Student: The target is Protein yippee-like, with the sequence: MGLIYRRFLDGHSRVYCCSECKTHLSHSEALMSKAFQGHHGRAWLFHDVVNIIQGQPQDRPMTTGQHTVCDIFCINCQAVLGWKYEKAFEEDQKYKEGKFILERSLLCEVSA

The starting antibody Fv, numbered sequentially along each chain, is: VH: EVTLKESGPALVKPTQTLTLTCTFSGFSLSLSGVAVGWIRQPPGKALEWLANIYLDDDKYYNPSLKNRLTISKDTSKNQVVLTMTNMDPVDTATYYCARLRRQTFDVWGQGTMVTVSS VL: DIQMTQSPSSLSASVGDRVTITCLASEDIDDSLAWYQQKPGKAPKLLIYAADTLESGVPSRFSGSGSGTDYTLTISSLQPEDFATYYCQQHFDILLTFGGGTKVEIK

Modelled complex:
Amino acid sequence: MGLIYRRFLDGHSRVYCCSECKTHLSHSEALMSKAFQGHHGRAWLFHDVVNIIQGQPQDRPMTTGQHTVCDIFCINCQAVLGWKYEKAFEEDQKYKEGKFILERSLLCEVSA
Amino acid sequence: EVTLKESGPALVKPTQTLTLTCTFSGFSLSLSGVAVGWIRQPPGKALEWLANIYLDDDKYYNPSLKNRLTISKDTSKNQVVLTMTNMDPVDTATYYCARLRRQTFDVWGQGTMVTVSS
Amino acid sequence: DIQMTQSPSSLSASVGDRVTITCLASEDIDDSLAWYQQKPGKAPKLLIYAADTLESGVPSRFSGSGSGTDYTLTISSLQPEDFATYYCQQHFDILLTFGGGTKVEIK
């Protein structure tokens, strides 16, 4: 028997959910930037994300330099959602460390 | 009630370093997505964002001023400190600290006027 | 760096007039726009975020609209207490920028 722990994000003006299974992932107060690009179009940078499984660290060259990232997956349906920045090698990119990318096309939104 | 208050010198000489302290109450930086930021306004001019700081010590600076700014916090005192080096008369402005939520400034301090002159 | 251009820089209007202020972003900011009101000698006050969402306690005569790069603040019936300078601010990027401001004067 496997138990999937899901945290509901109540008391926020907007909640972002997995588009496949509606599991809550993040909210408008944690949204830091919409000015990112992912594999499926626009991607958004979040301070906090919940209800995810973090994959193994991988080094990736990006337009802003070398980064170490972990893919992140929905805890409920295991869909790939984006990635977490573990390390940025360029000093001006270190603000991303510990932050999460969610691909916009993989999200749905619930208004309060 | 959420409040923020700026403190620091009213007068700074050119080339000196400005240090401003924001003392806040009624909220915690430990809340998700909450930060404290600094914004300045020269007399009769527009608002200019300077810097933001989060609980996890994440810091973001206006790129045009990044080499002159340092933001830090003392969570035990509910304080955020802004340091700006090599002050010039063009830096004369009212300096505000404000709470950031949803990437907007929903509560502001009253501001403190800083004059840079010899 | 996202540049925000406000127009007009100033305007004069009578009590009861419908007033519109525009804000143009240098790129698509996906409705990530806030409006602030600043009265002389006071700190700014947040009116609107996410292009059209009124902050709590803001009178319903204030409204925001627009999309993409073009955004508008509307005051449906100008009141004497609306004499102020209005600023837009993009919150699309982590590096925030303000518009140049629009001063609204009551005739």

Tutor: All structures and outcomes here are computed predictions, and none is confirmed by experiment.

Student: With H: and L: marking the binder's heavy and light chains, and target residues left unprefixed, what does glycine in place of L:Phe92 do?

Tutor: The design ranks worse than the start. In CDR-L3, L:Phe92 rests against the target's Lys34 and Ala35, and its backbone hydrogen-bonds to that of Lys34. The variant has no reliable pose, but glycine plausibly gives up that packing and loosens the loop.

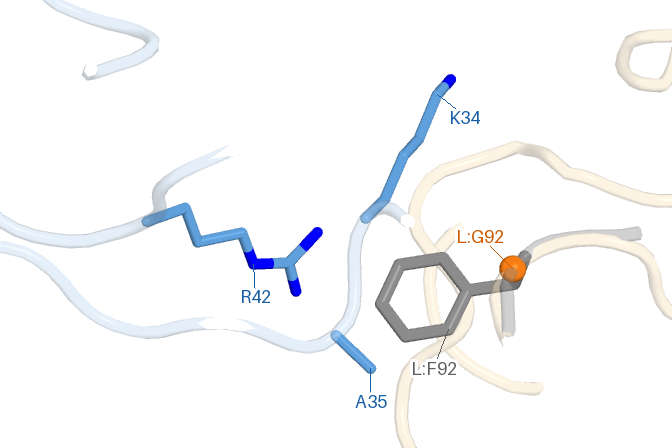
Glycine in place of L:Phe92, with the old side chain gray, the new residue orange, and target Lys34, Ala35 and Arg42 blue. Dashes in these pictures mark polar contacts in a single prediction; some don't hold up in repeat predictions, and the text doesn't count them.

Student: What about leucine in place of L:Ser32, lysine in place of L:Phe92 and serine in place of L:Asp93?

Tutor: This is expected to be a far weaker binder than the start. Originally L:Ser32 hydrogen-bonds to Lys34, L:Phe92 packs against it, and L:Asp93 meets Ser33 and Ala35. The new arrangement is uncertain. A lysine beside Lys34 could be repelled, though no single mutation can be blamed.

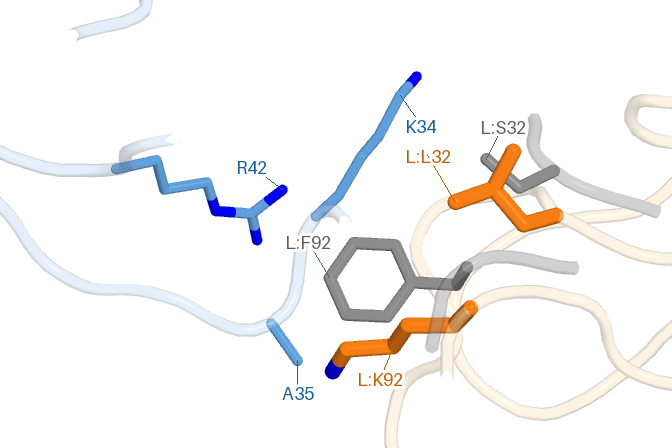
Lysine in place of L:Phe92 and leucine in place of L:Ser32, near target Lys34, Ala35 and Arg42.

Student: And threonine in place of L:Asp30?

Tutor: That is computed to be unfavorable. This CDR-L1 aspartate holds Lys34 through a salt bridge, packing and a backbone hydrogen bond. The variant cannot be placed with confidence, but neutral threonine cannot form the salt bridge, which is the likely cost.

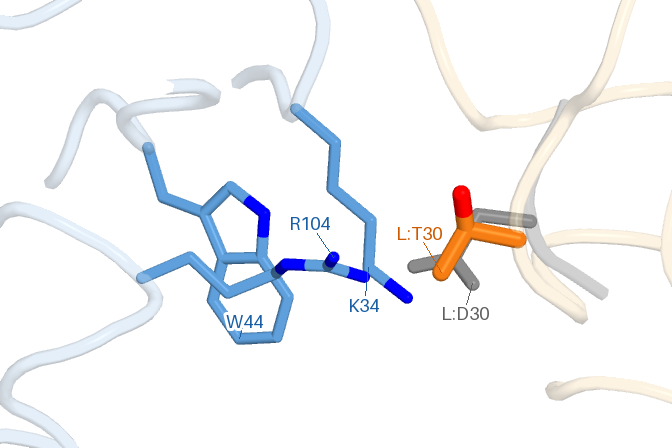
Threonine in place of L:Asp30, near target Lys34, Trp44 and Arg104.

Student: How does tryptophan in place of L:Ser32 fare?

Tutor: It is inferior to the start by the score. Serine offers Lys34 a small hydroxyl, and a bulky indole may crowd that spot, although there is no dependable structure to show it.

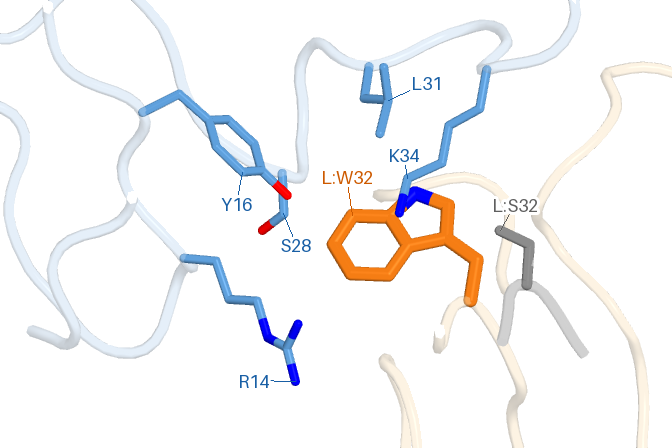
Tryptophan in place of L:Ser32, near target Tyr16, Leu31 and Lys34.

Student: Suppose we have leucine in place of H:Asp56, lysine in place of L:Phe92 and phenylalanine in place of L:Ile94.

Tutor: The combination ranks worse. H:Asp56, in CDR-H2, hydrogen-bonds to His47 and forms a salt bridge with Lys99, neither of which a leucine side chain can do. The ring against Lys34 also goes, and the residue against Met32 grows. With the pose unresolved, their effects remain entangled.

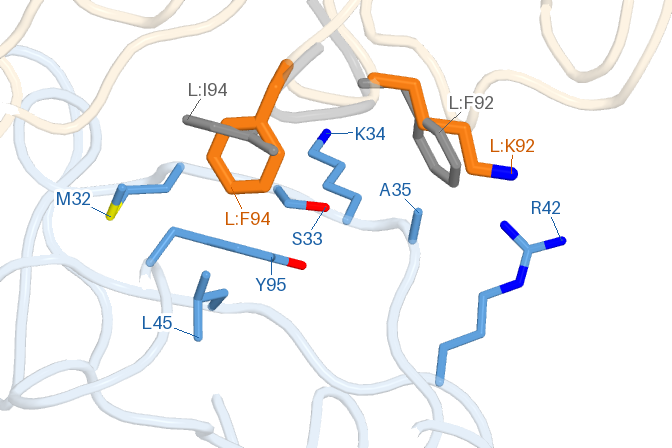
Lysine in place of L:Phe92 and phenylalanine in place of L:Ile94, near target Met32, Lys34 and Tyr95.

Student: What comes of isoleucine in place of H:Val34, tyrosine in place of L:Asp30 and valine in place of L:Ile94?

Tutor: A weaker binder is expected, so the start remains the best design so far. H:Val34 has no lasting target contact, L:Ile94 touches Met32, and L:Asp30 pairs with Lys34. Losing that charge pair may matter again, but the mutations come together and yield no trustworthy pose.

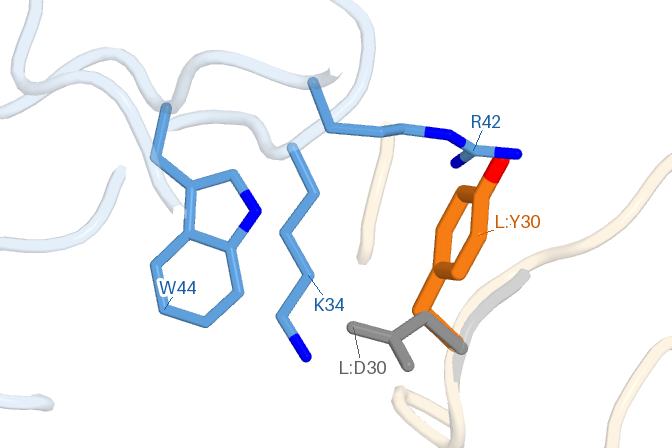
Tyrosine in place of L:Asp30, laid onto the earlier design's pose, near target Lys34, Arg42 and Trp44.

Student: What about isoleucine in place of H:Tyr60?

Tutor: It ranks far better and becomes the best design so far. The CDR-H2 tyrosine lies against Met32 and Tyr95 and hydrogen-bonds to the Tyr95 backbone, while isoleucine keeps only the packing with Tyr95. The contacts alone do not explain the gain. Perhaps a compact hydrophobic side chain lets the surfaces settle together more easily.

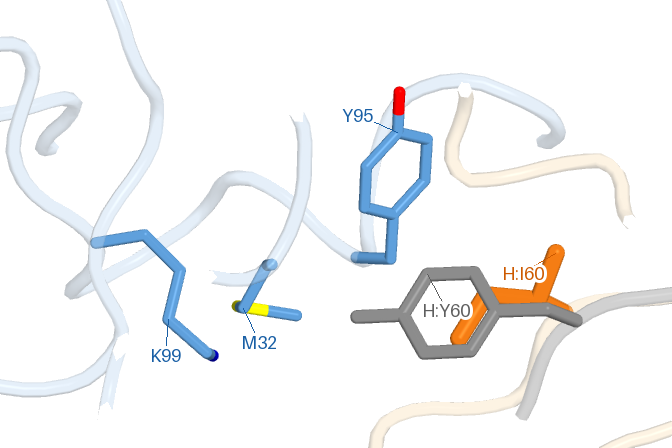
Isoleucine in place of H:Tyr60, near target Met32, Tyr95 and Lys99.

Student: With H:Ile60 carried forward, what does arginine in place of L:Phe92 do?

Tutor: It is computed to be strongly unfavorable. The backbone hydrogen bonds to Ser33 and Lys34 survive, as does packing with Lys34, but the ring's contacts with Ala35 and Arg42 vanish. Elsewhere, L:Asp28 gains a salt bridge to Arg42 and H:Gln103 loses its bond to the Leu31 backbone. A positive side chain probably suits this basic patch less than an aromatic ring does.

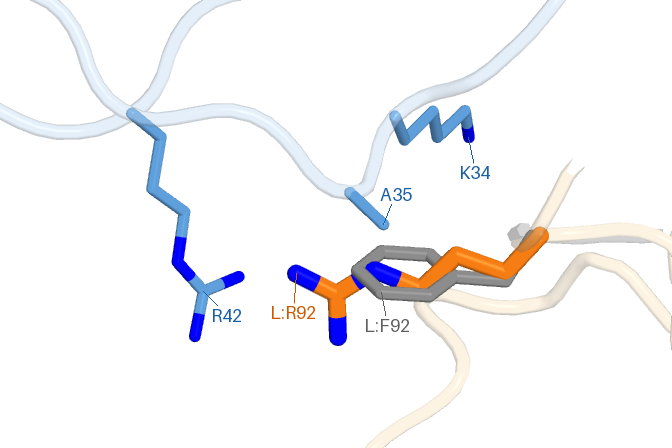
Arginine in place of L:Phe92, near target Lys34, Ala35 and Arg42.

Student: And serine in place of L:Asp93?

Tutor: The design ranks about the same, and the aspartate stays. It sits against Ala35, whereas serine only grazes Ser33 and Ala35, suggesting that this charge contributes little.

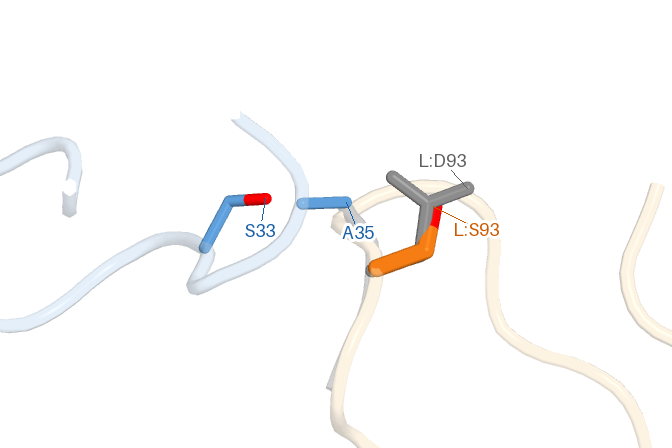
Serine in place of L:Asp93, near target Ser33 and Ala35.

Student: How about tyrosine in place of L:Asp30, leucine in place of L:Ser32 and lysine in place of L:Phe92?

Tutor: That design is far inferior by the score. In the best design so far, all three original residues engage Lys34, and L:Asp30 also pairs with Arg104. No reliable pose emerges, but stripping away the acid, hydroxyl and ring together probably dismantles the site that receives Lys34.

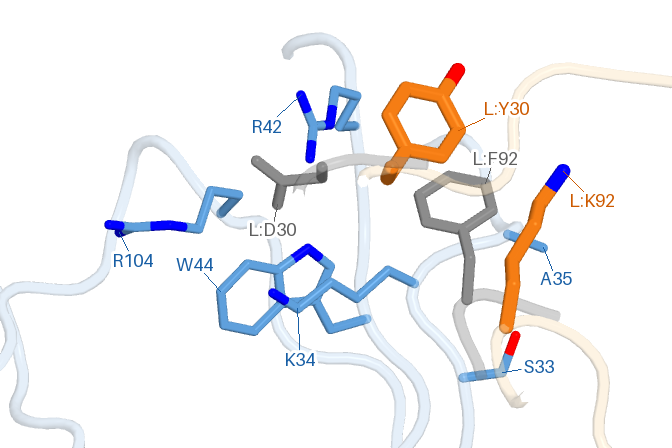
Lysine in place of L:Phe92 and tyrosine in place of L:Asp30, near target Lys34, Arg42 and Arg104.

Student: What happens with tyrosine in place of L:Phe92?

Tutor: It is computed to be roughly neutral and is not kept. Tyrosine preserves the backbone hydrogen bonds and the packing with Lys34 and Ala35, though not with Arg42. The six-membered ring that both residues share seems to be what counts.

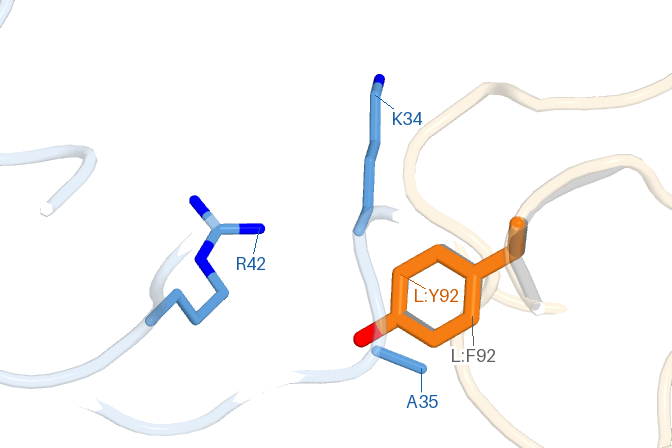
Tyrosine in place of L:Phe92, near target Lys34, Ala35 and Arg42.

Student: And tyrosine in place of H:Asp58?

Tutor: This is expected to be a weaker binder. The CDR-H2 aspartate touches Tyr95 and forms a salt bridge with Lys99. Tyrosine trades that bridge for packing across Met32, Tyr95 and Lys99 and a hydrogen bond to the Tyr95 backbone. Meanwhile L:Asp93 gains a bond to Ser33, and H:Gln103 loses its bond to Leu31. The added bulk may shift the fit despite the new contacts.

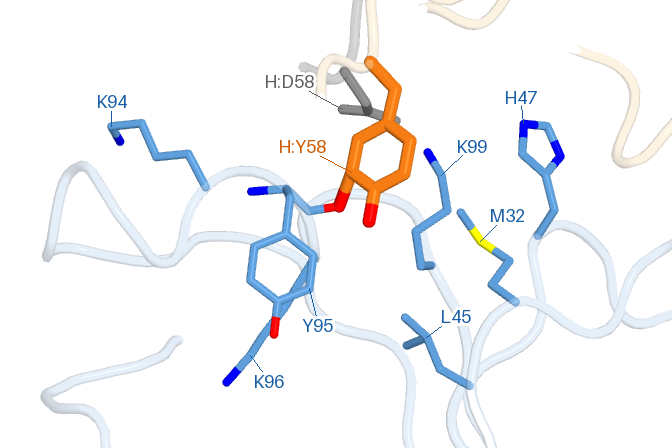
Tyrosine in place of H:Asp58, near target Met32, Tyr95 and Lys99.

Student: What of threonine in place of H:Ser32, tyrosine in place of L:Phe92 and valine in place of L:Ile94?

Tutor: The design is superior by the score, and all three mutations carry forward. In CDR-H1, threonine exchanges a hydrogen bond to Asp48 for packing against Ala30. L:Val94 still meets Met32 and Tyr95, and L:Tyr92 keeps Lys34 and Ala35 while releasing Ser33 and Arg42. H:Gln103 moves its hydrogen bond from the Leu31 backbone to that of Met32, L:Asp93 gains one to Ser33, and L:Ser32 loses its own to Lys34. Since tyrosine alone changes little, the gain may come from the other mutations or the combination.

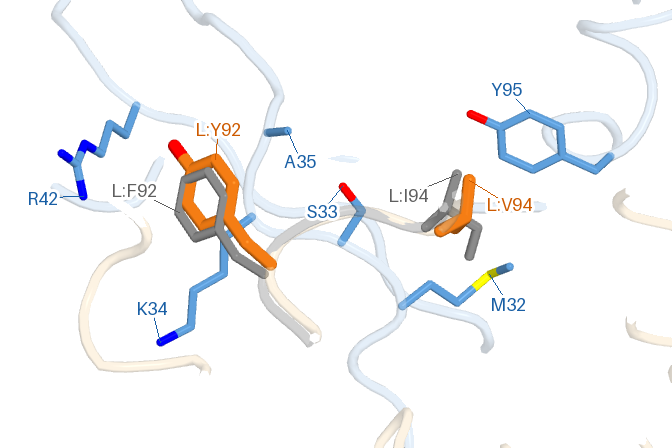
Tyrosine in place of L:Phe92 and valine in place of L:Ile94, near target Met32, Lys34, Ala35 and Tyr95.

Student: What follows from lysine in place of H:Thr32, glutamine in place of L:Asp30 and tryptophan in place of L:Tyr92?

Tutor: It ranks far worse, and the antibody adopts a different pose. H:Lys32 lies against Cys77 instead of Ala30. Both light-chain positions leave Lys34: L:Gln30 meets Trp44 and Arg104, while L:Trp92 lies among Tyr16, Trp44 and Leu107 through Glu109. Losing the grip on Lys34 may permit the move, but no mutation is isolated.

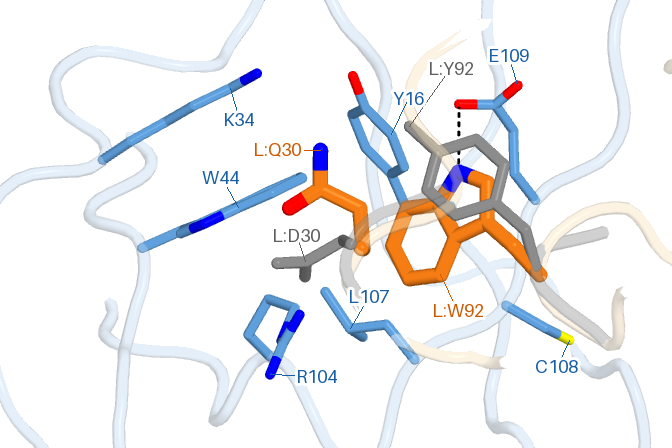
Tryptophan in place of L:Tyr92 and glutamine in place of L:Asp30, with the old binder laid onto the new pose, near target Lys34, Trp44, Arg104 and Glu109.

Student: And lysine in place of H:Tyr54, asparagine in place of H:Asp58 and glycine in place of L:Asp30?

Tutor: Together they are computed to be highly unfavorable. H:Lys54 keeps the tyrosine's contact with His47 but loses Met32. H:Asn58 touches Tyr95 and Lys99 and bonds to the Tyr95 backbone, without the salt bridge. L:Gly30 lets go of Lys34, which pairs with L:Asp31 instead. That substitute apparently cannot offset the combined losses.

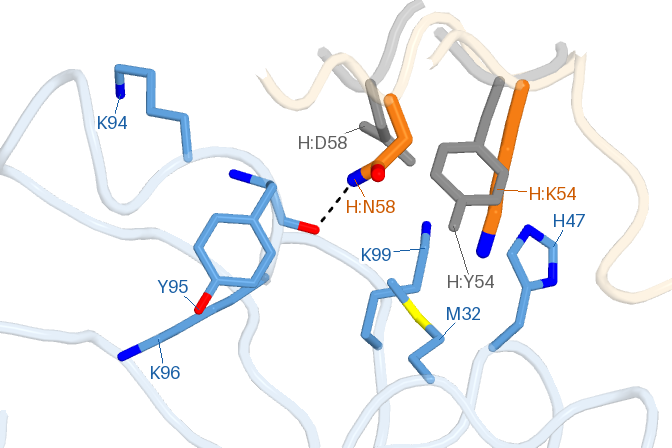
Asparagine in place of H:Asp58 and lysine in place of H:Tyr54, near target Met32, His47, Tyr95 and Lys99.

Student: How does serine in place of H:Asp58 fare?

Tutor: It is expected to be a stronger binder and becomes the best design so far. Serine stays against Tyr95 and replaces the salt bridge to Lys99 with a hydrogen bond, while L:Ser32 regains its bond to Lys34. Taken with the tyrosine result, this suggests that a small polar side chain matters more here than charge.

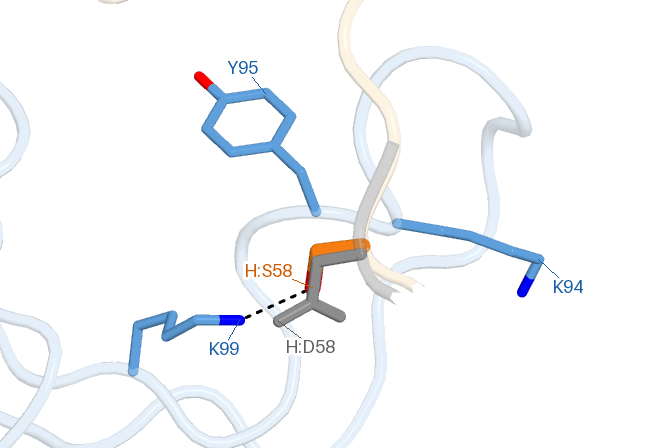
Serine in place of H:Asp58, near target Lys94, Tyr95 and Lys99.

Student: What about serine in place of L:Leu95?

Tutor: The score is essentially unchanged, so leucine stays. Neither residue makes steady contact with the target from this CDR-L3 position. The bond from L:Ser32 to Lys34 drops out again, at no evident cost.

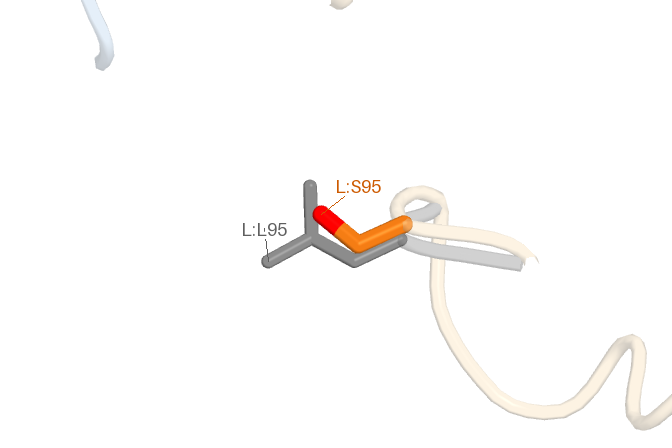
Serine in place of L:Leu95, with no target residue near enough to draw.

Student: Which design is best overall?

Tutor: The one carrying H:Thr32, H:Ser58, H:Ile60, L:Tyr92 and L:Val94. It ranks far better than the start, and its interface is predicted with confidence. Its sequence is: VH: EVTLKESGPALVKPTQTLTLTCTFSGFSLSLTGVAVGWIRQPPGKALEWLANIYLDDSKIYNPSLKNRLTISKDTSKNQVVLTMTNMDPVDTATYYCARLRRQTFDVWGQGTMVTVSS VL: DIQMTQSPSSLSASVGDRVTITCLASEDIDDSLAWYQQKPGKAPKLLIYAADTLESGVPSRFSGSGSGTDYTLTISSLQPEDFATYYCQQHYDVLLTFGGGTKVEIK

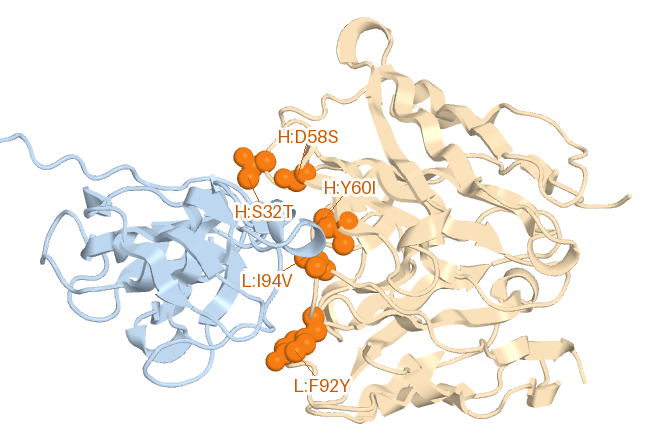
The whole final complex, with the target pale blue, the binder pale orange and side chains that differ from the start as orange spheres.

Student: So what does this target want from a binder?

Tutor: The predictions favor surrounding Lys34 with an acid at L:Asp30, a small hydroxyl at L:Ser32, and phenylalanine or tyrosine at L:92. Around Met32 and Tyr95 they favor compact hydrophobic residues, most clearly H:Ile60, with L:Val94 alongside and the ring of H:Tyr54 spanning Met32 and His47. Lys99 is met by acidic H:Asp56 and small, polar H:Ser58, while H:Thr32 rests against His27 and Ala30. In CDR-H3, H:Arg101 and H:Arg102 pair with Glu29 and H:Gln103 bonds to the Met32 backbone, though no mutation tests these three.

The predictions disfavor removing the acid at L:30, placing glycine or a positive charge at L:92, and putting large aromatic rings at L:32 or H:58.